# Side-chain swaps in a minibinder against a DinB family protein

The target is a DinB family protein from an Anaerolineales bacterium, possibly a single domain of it.

Target sequence: MMQSTLSVSDLLEALAGFATAVWHTANQPDADWTWRPAEGEWSLVEVVCHLRDVEREVHLPRFREILARDMPFLPGVSSNEWAAPRAYQLQDGPQAAADFCAARLETLTLLRGLDDAAWQRQGRHAFFGATSIRELAGLMRKHDEAHGAQIAALRRHGGGGGKGTQRSQR

Starting minibinder, 86 residues: SKKKIKFKGYSDEGAQTLEDLLELIKEFIEEKQRLLKALQNAPDANSPETKKKIKQTKERIAYDKGKYAEYKKALDNGEDVDITKE

The two are predicted to dock like this:
């Protein structure tokens, strides 16, 4: 789950790299934003909207709360239930990707400004107990990796599955 | 009323049931136990800075174990857990 062995620098690089990968997905002209692999599974637009809203409403607020208060309670969030009531399937995929990248940049700006002591500040995570900013950022990376694999699978369907050759649409 | 834990797909926590949540908390405790062992075995284990980290890590493990026990009790009693409240 958590990557306690990564340096802060490596972790920040991974978090930034994921935003770049999502942005590149949004700029693929042949992306199939609305296809769902099966009932109950998300389309590409749903995954990207989820990433945007989790960044804005879960990750960044938790960092801000820990920086503002000592050992704050960090409520659990049922973010996996947002897709239908927020109508993610109907949203603009490229715009959601841009919004995610803007939100991730805000988070990275905050994290890059932290000294060592701030990285060790903690909150009371509903699922994982006492959790530092460093550990929360590690959880973000794990979340990114899971959705990155999901995005890659969705891209293979929409991209036609060539051997890394150019898409038919340029 | 209390809310069930609801995760699906590739959620940030990956847990969809209390059983899943307990497994994730256990993994988190194990990582902190490894960190504790590394701090205790460090060349500077007796420095004031490292002693503080050891104490904090022990306190964090105790807190996590308390949450584990709370959720385990809920599971054994067939109770839902409200993840939005402490």
């Amino acid at each position: 789950m958590m990557q306690s062995t990564l340096s802060v620098s490596d972790l920040l690089e991974a978090l930034a790299g994921f935003a770049t990968a999502v942005w590149h997905t949004a700029n693929q002209p042949d992306a199939d934003w609305t296809w769902r692999p099966a009932e109950g599974e998300w389309s590409l637009v749903e995954v990207v909207c989820h990433l945007r809203d989790v960044e804005r409403e879960v990750h960044l607020p938790r960092f801000r709360e820990i920086l503002a208060r000592d050992m704050p309670f960090l409520p659990g969030v049922s973010s996996n239930e947002w897709a239908a009531p927020r109508a993610y399937q109907l949203q603009d995929g490229p715009q959601a990707a841009a919004d995610f990248c803007a939100a991730r940049l805000e988070t990275l700006t905050l994290l890059r400004g932290l000294d060592d002591a701030a990285w060790q500040r903690q909150g009371r995570h509903a699922f994982f107990g006492a959790t530092s900013i460093r550990e929360l950022a590690g959880l973000m990376r794990k979340h990114d990796e899971a959705h990155g694999a999901q995005i890659a699978a969705l891209r293979r369907h929409g991209g036609g599955g060539g051997k890394g050759t150019q898409r038919s649409q340029r | 009323s209390k809310k069930k834990i609801k995760f699906k797909g590739y959620s940030d926590e990956g847990a969809q049931t209390l059983e899943d949540l307990l497994e994730l908390i256990k993994e988190f405790i194990e990582e902190k136990q490894r960190l504790l062992k590394a701090l205790q075995n460090a060349p500077d284990a007796n420095s004031p800075e490292t002693k503080k980290k050891i104490k904090q890590t022990k306190e964090r493990i105790a807190y996590d174990k308390g949450k584990y026990a709370e959720y385990k009790k809920a599971l054994d009693n067939g109770e839902d857990v409200d993840i939005t409240k402490e």

The site is built largely from two target loops, one around Phe73 and Gly76, the other running from His125 to Gly129, with helical residues such as Glu135 and His143 alongside. The binder meets it with two helices and the loops near its ends.

All structures and outcomes here are computed predictions, plausible but unconfirmed by measurement. Each round compares a variant of the binder with the baseline, the best design so far.

## Round 1: K67E

When K67E enters the binder, predicted affinity falls. Lys67, on helix 2, only grazes target Ala126, yet with glutamate the binder has no reliable placement. Charge reversal may be responsible, since so faint a contact explains little.

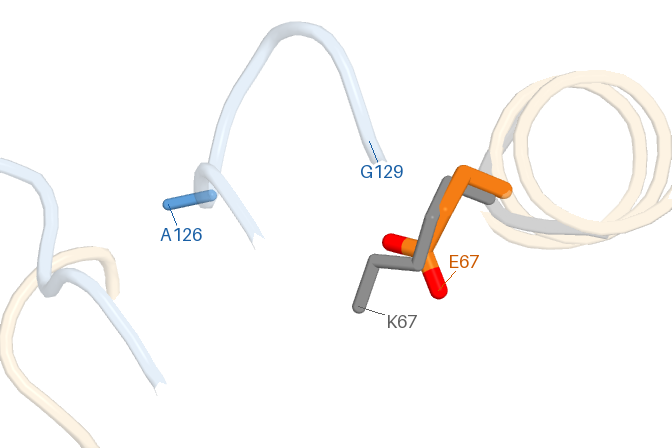
K67E near target Ala126 and Gly129, with the old side chain gray, the new one orange and target residues blue. In every panel, a dashed line is a polar contact in that particular model; the text counts only contacts that most of the models share.

## Round 2: T84S

Between T84S and the baseline, the predicted advantage goes to the baseline. Thr84, in the binder's C-terminal loop, brushes target Phe73, Pro75 and Gly76. Serine keeps the hydroxyl but lacks the methyl group, and the pose becomes uncertain. Threonine's branching may help hold the loop in shape.

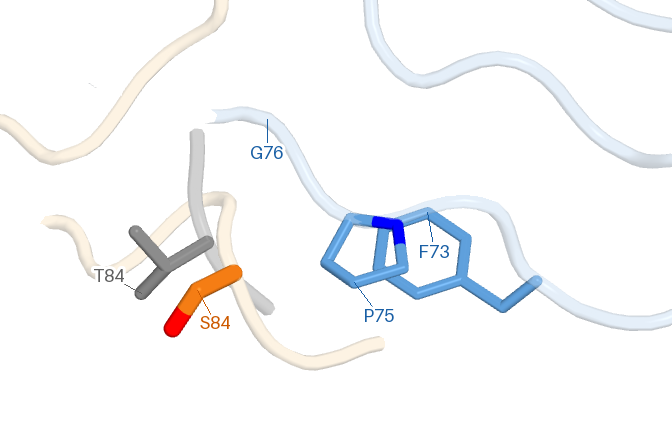
T84S beside target Phe73, Pro75 and Gly76.

## Round 3: E86A

E86A is predicted to destabilize the complex. The binder's last residue, Glu86, rests on target Phe73 and forms a salt bridge with target Arg124. Alanine has neither the reach nor the charged side chain, and no dependable pose emerges, suggesting that glutamate tethers this end.

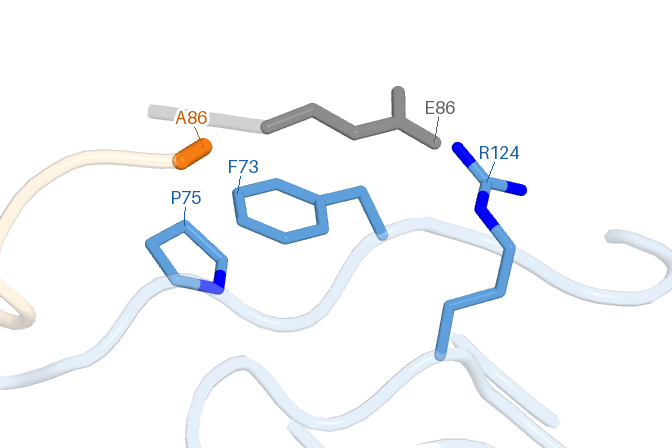
E86A with target Phe73, Pro75 and Arg124.

## Round 4: E27N

Computed binding after E27N is about the same. Glu27, on binder helix 1, just reaches target Met1, while the shorter, neutral asparagine has no lasting contact. Little seems to depend on this position, and the starting design remains the baseline.

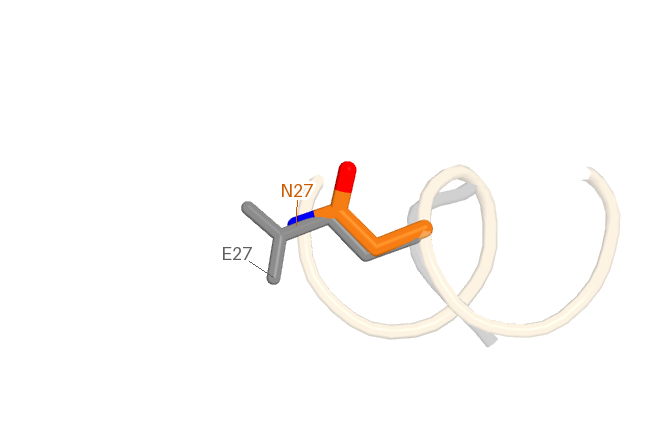
E27N, with no target residue near enough to be drawn.

## Round 5: K8Y and D12F

If the binder carries K8Y and D12F, it is expected to bind less strongly. Both lie in its N-terminal loop, where Lys8 has no steady partner and Asp12 makes a backbone hydrogen bond to target His143. With the aromatic pair, the binder cannot be placed with confidence. Their bulk may be hard to accommodate, but neither swap can be blamed alone.

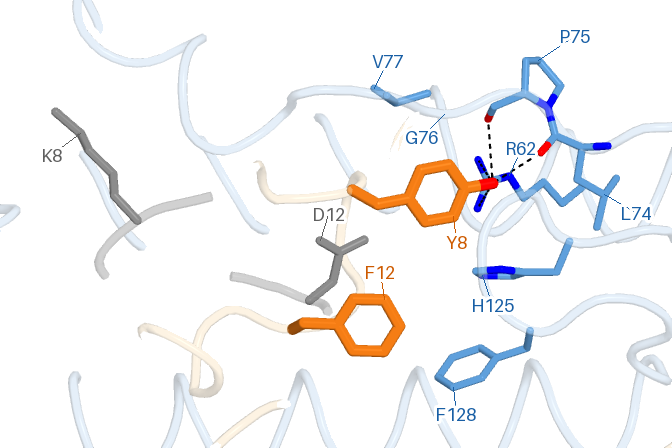
D12F and K8Y with target residues including Arg62, Val77, His125 and Phe128.

## Round 6: D12A

D12A likely gives a better binder than the baseline and is carried forward. Binder residue 12 exchanges its backbone hydrogen bond to target His143 for packing against target Val58. A small nonpolar group plausibly suits that neighbor better than a carboxylate, which is costly to strip of water.

Elsewhere, binder Lys32 and Arg60 gain hydrogen bonds to the target backbone at Phe128 and Ala130, respectively. Binder Tyr63 settles against target Phe128, while Arg60 leaves target Gln122.

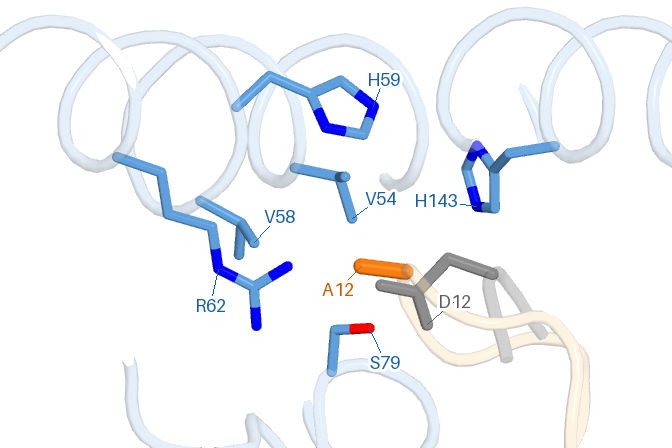
D12A among target residues including Val58, Arg62, Ser79 and His143.

## Round 7: I25W and K67T

Putting I25W and K67T into the binder lowers its modelled affinity. Ile25, on helix 1, lies against target Phe127, and Lys67 lightly touches target Ala126 and Phe127. The variant has no convincing pose. Tryptophan may crowd the target ring, or the lysine may be missed, as round 1 suggests.

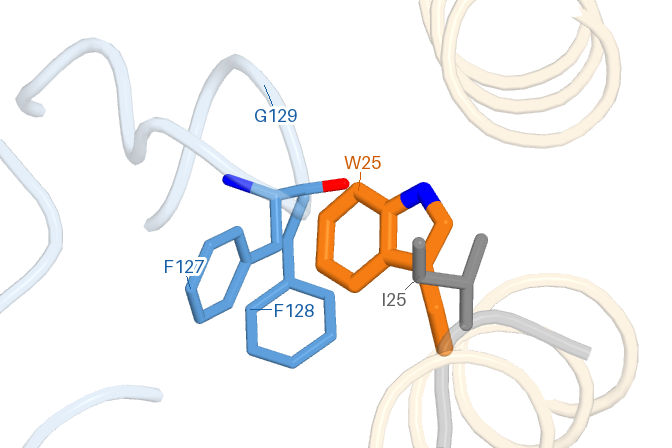
I25W facing target Phe127, Phe128 and Gly129.

## Round 8: R34A and L35E

Set against the baseline, R34A with L35E has the predicted advantage, and both swaps are kept. On binder helix 1, residue 34 has no steady target contact before or after, and residue 35 goes from none to a glancing touch on target Ser4.

Nearby, binder Lys32 trades its hydrogen bond to the backbone of target Phe128 for a salt bridge with target Glu135. The benefit may therefore be indirect, as the swapped residues' own contacts do not explain it.

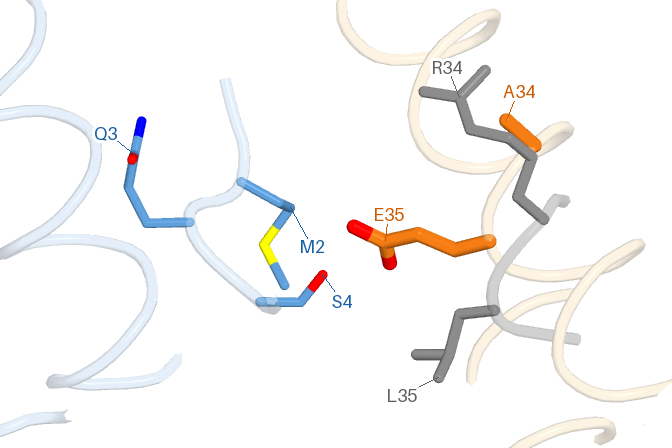
L35E and R34A with target Met2, Gln3 and Ser4.

## Round 9: F28D and D64S

Together, F28D and D64S greatly stabilize the modelled complex, making this variant the baseline. On binder helix 1, Asp28 packs against target Phe128, as the phenylalanine it replaces does. On helix 2, Asp64 merely leans on that same target residue, whereas Ser64 hydrogen-bonds to its backbone.

Binder Ala12 also gains a backbone hydrogen bond to target Ser79, and binder Glu13 and Tyr63 gain packing on target His125 and Ala126, respectively. A small hydroxyl that can donate or accept a hydrogen bond may fit the exposed backbone better than a carboxylate. Less bulk at position 28 could also help seat the helices, so the credit belongs to the pair.

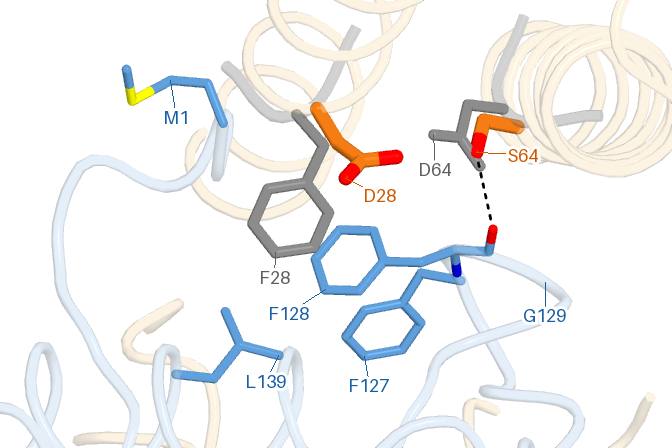
F28D and D64S with target residues including Phe127, Phe128 and Gly129.

## Round 10: F7P and K26E

Predicted binding after F7P and K26E is essentially unchanged, and neither is retained. In the binder's N-terminal loop, Phe7 skims target Ser78 and Asn80, while Pro7 skims target Glu81. Residue 26, on helix 1, has no stable target contact with either charge.

The loop's contacts shuffle. Among other changes, binder Ala12 makes backbone hydrogen bonds to target Val77 and His143 instead of Ser79, and binder Tyr10 loses target His147. Gains and losses appear to cancel.

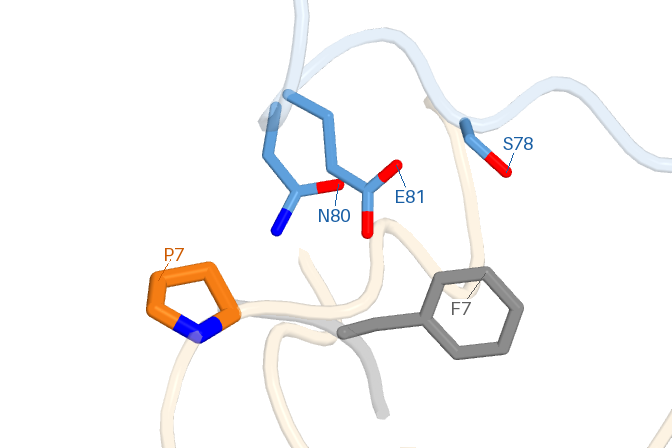
F7P beside target Ser78, Asn80 and Glu81.

## Round 11: Y10Q and I83L

With Y10Q and I83L, the binder is predicted to hold the target less strongly. Its loop residue Tyr10 packs against target Trp42, His50 and His147, whereas Gln10 only grazes target Val77, Ser78 and Glu81. In the binder's C-terminal loop, Leu83 keeps the backbone hydrogen bond with target Gly76 and the contact with target Phe127, but its other packing moves from target Gly76, Val77 and Ser78 to Ala126.

The pose shifts, and binder Ala12 loses target Val58 and Ser79. Lost aromatic packing is a plausible cause, although leucine's different branching may contribute.

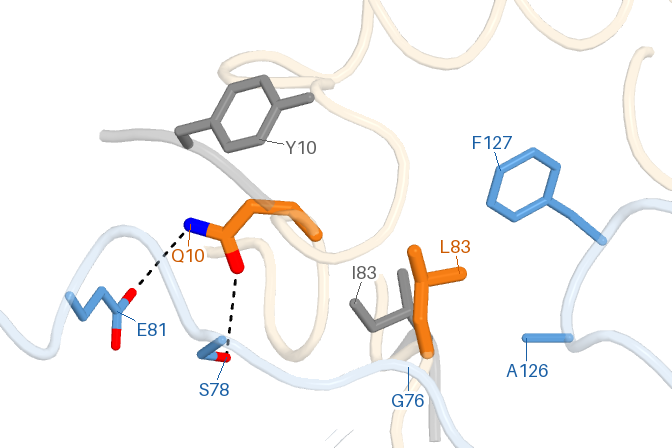
Y10Q and I83L with target Gly76, Ser78, Glu81, Ala126 and Phe127.

## Round 12: F7Y and R60A

F7Y with R60A likely makes a far poorer binder than the baseline. Arg60, on binder helix 2, hydrogen-bonds to the target backbone at Phe128 and Ala130, packs against Phe128 and pairs with target Glu135. Alanine does none of this.

In the shifted pose, binder residue 7 leaves its light contacts with target Ser78 and Asn80 and, as tyrosine, hydrogen-bonds to the backbone of target Phe128. Binder Lys32 loses its salt bridge too. Removing arginine probably matters, though its share is not isolated here.

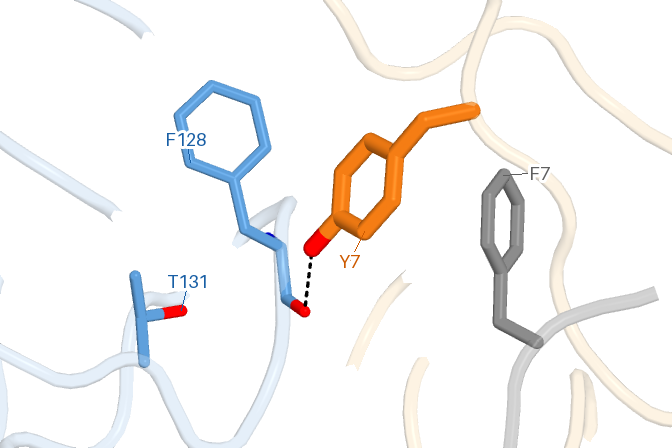
F7Y with target Phe128 and Thr131.

## Round 13: K85M

When K85M is introduced, computed affinity drops. In the binder's C-terminal loop, lysine and methionine alike make only marginal contact with target Phe73, and binder Arg60 even gains packing on target Gly129. The contacts do not account for the loss.

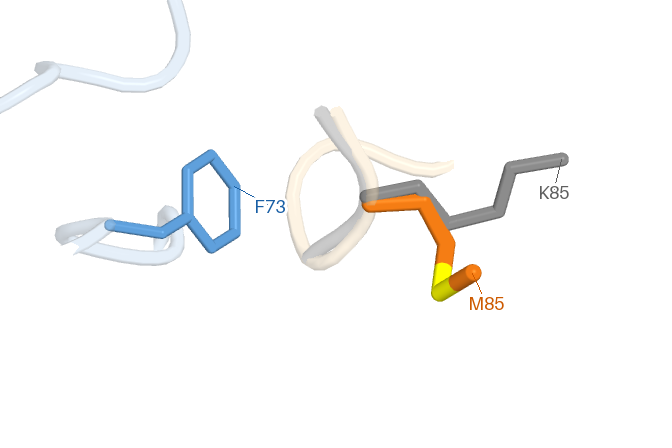
K85M next to target Phe73.

## Round 14: K8T

K8T against the baseline is a predicted tie, so the baseline stands. In this design, binder Lys8 makes a backbone hydrogen bond to target Asn80, while threonine has no persistent contact. That loop interaction seems dispensable.

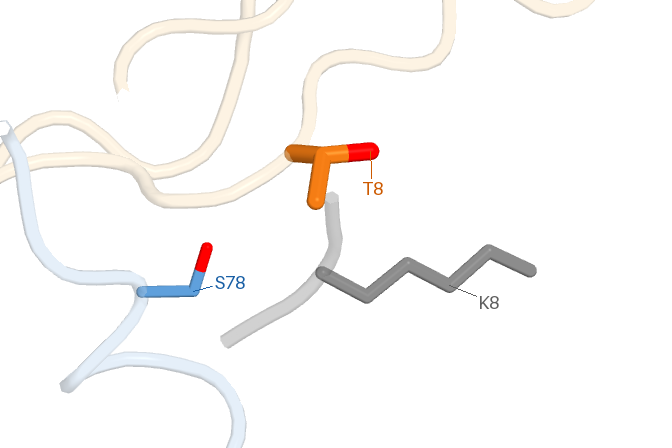
K8T near target Ser78.

## Round 15: R60Q

R60Q destabilizes the modelled complex. Binder Gln60 still hydrogen-bonds to the backbone of target Ala130, but it lacks arginine's contacts with target Phe128 and offers target Glu135 a hydrogen bond in place of a salt bridge. Binder Ser64 also loses its bond to the target backbone. A new salt bridge from binder Glu31 to target Lys142 apparently fails to compensate, suggesting that arginine's length and charge suit this site.

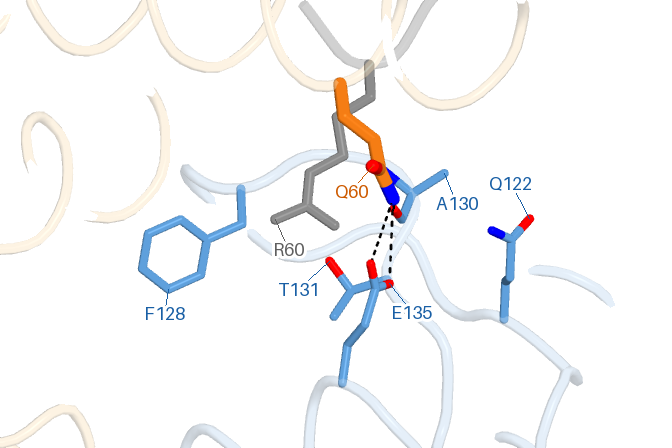
R60Q among target Gln122, Phe128, Ala130, Thr131 and Glu135.

## The resulting design

The best design is the round 9 variant, which carries D12A, F28D, R34A, L35E and D64S and is predicted to bind far better than the start.

Final sequence: SKKKIKFKGYSAEGAQTLEDLLELIKEDIEEKQAELKALQNAPDANSPETKKKIKQTKERIAYSKGKYAEYKKALDNGEDVDITKE

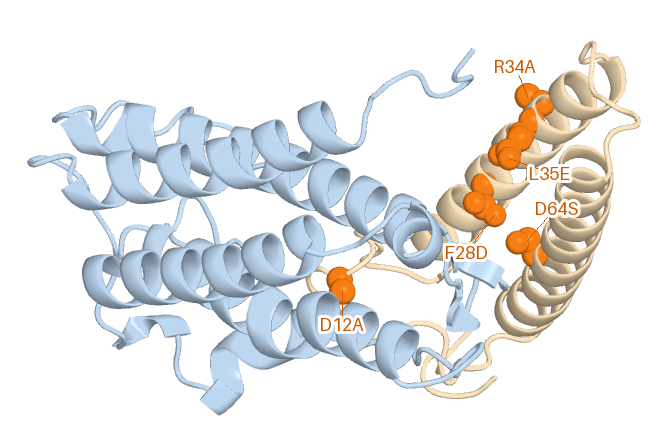
The whole final complex, with the target pale blue, the binder pale orange and side chains that differ from the start as orange spheres.

## What this target wants

The predictions favor a binder that surrounds target Phe127 and Phe128 while hydrogen-bonding to their loop's backbone. Binder Leu21, Ile25, Tyr63 and Lys67 supply packing. Arg60 and Ser64 reach the backbone, with the serine favored in combination with Asp28. Long, positive side chains at binder positions 32 and 60 complement target Glu135.

In the binder's loops, the favored arrangement has aromatic Tyr10 against target Trp42, His50 and His147, small Ala12 against target Val58, and branched Ile83 along target Gly76 to Ser78. Acidic Glu13 and Glu86 pair with target Arg62 and Arg124, respectively.

The predictions disfavor shortening binder Arg60 or Glu86, reversing the charge of Lys67, and the tested pairs that put large aromatics at position 12 or 25. Light contact is no guarantee that a position is free to change: serine at 84 and methionine at 85 each weaken predicted binding.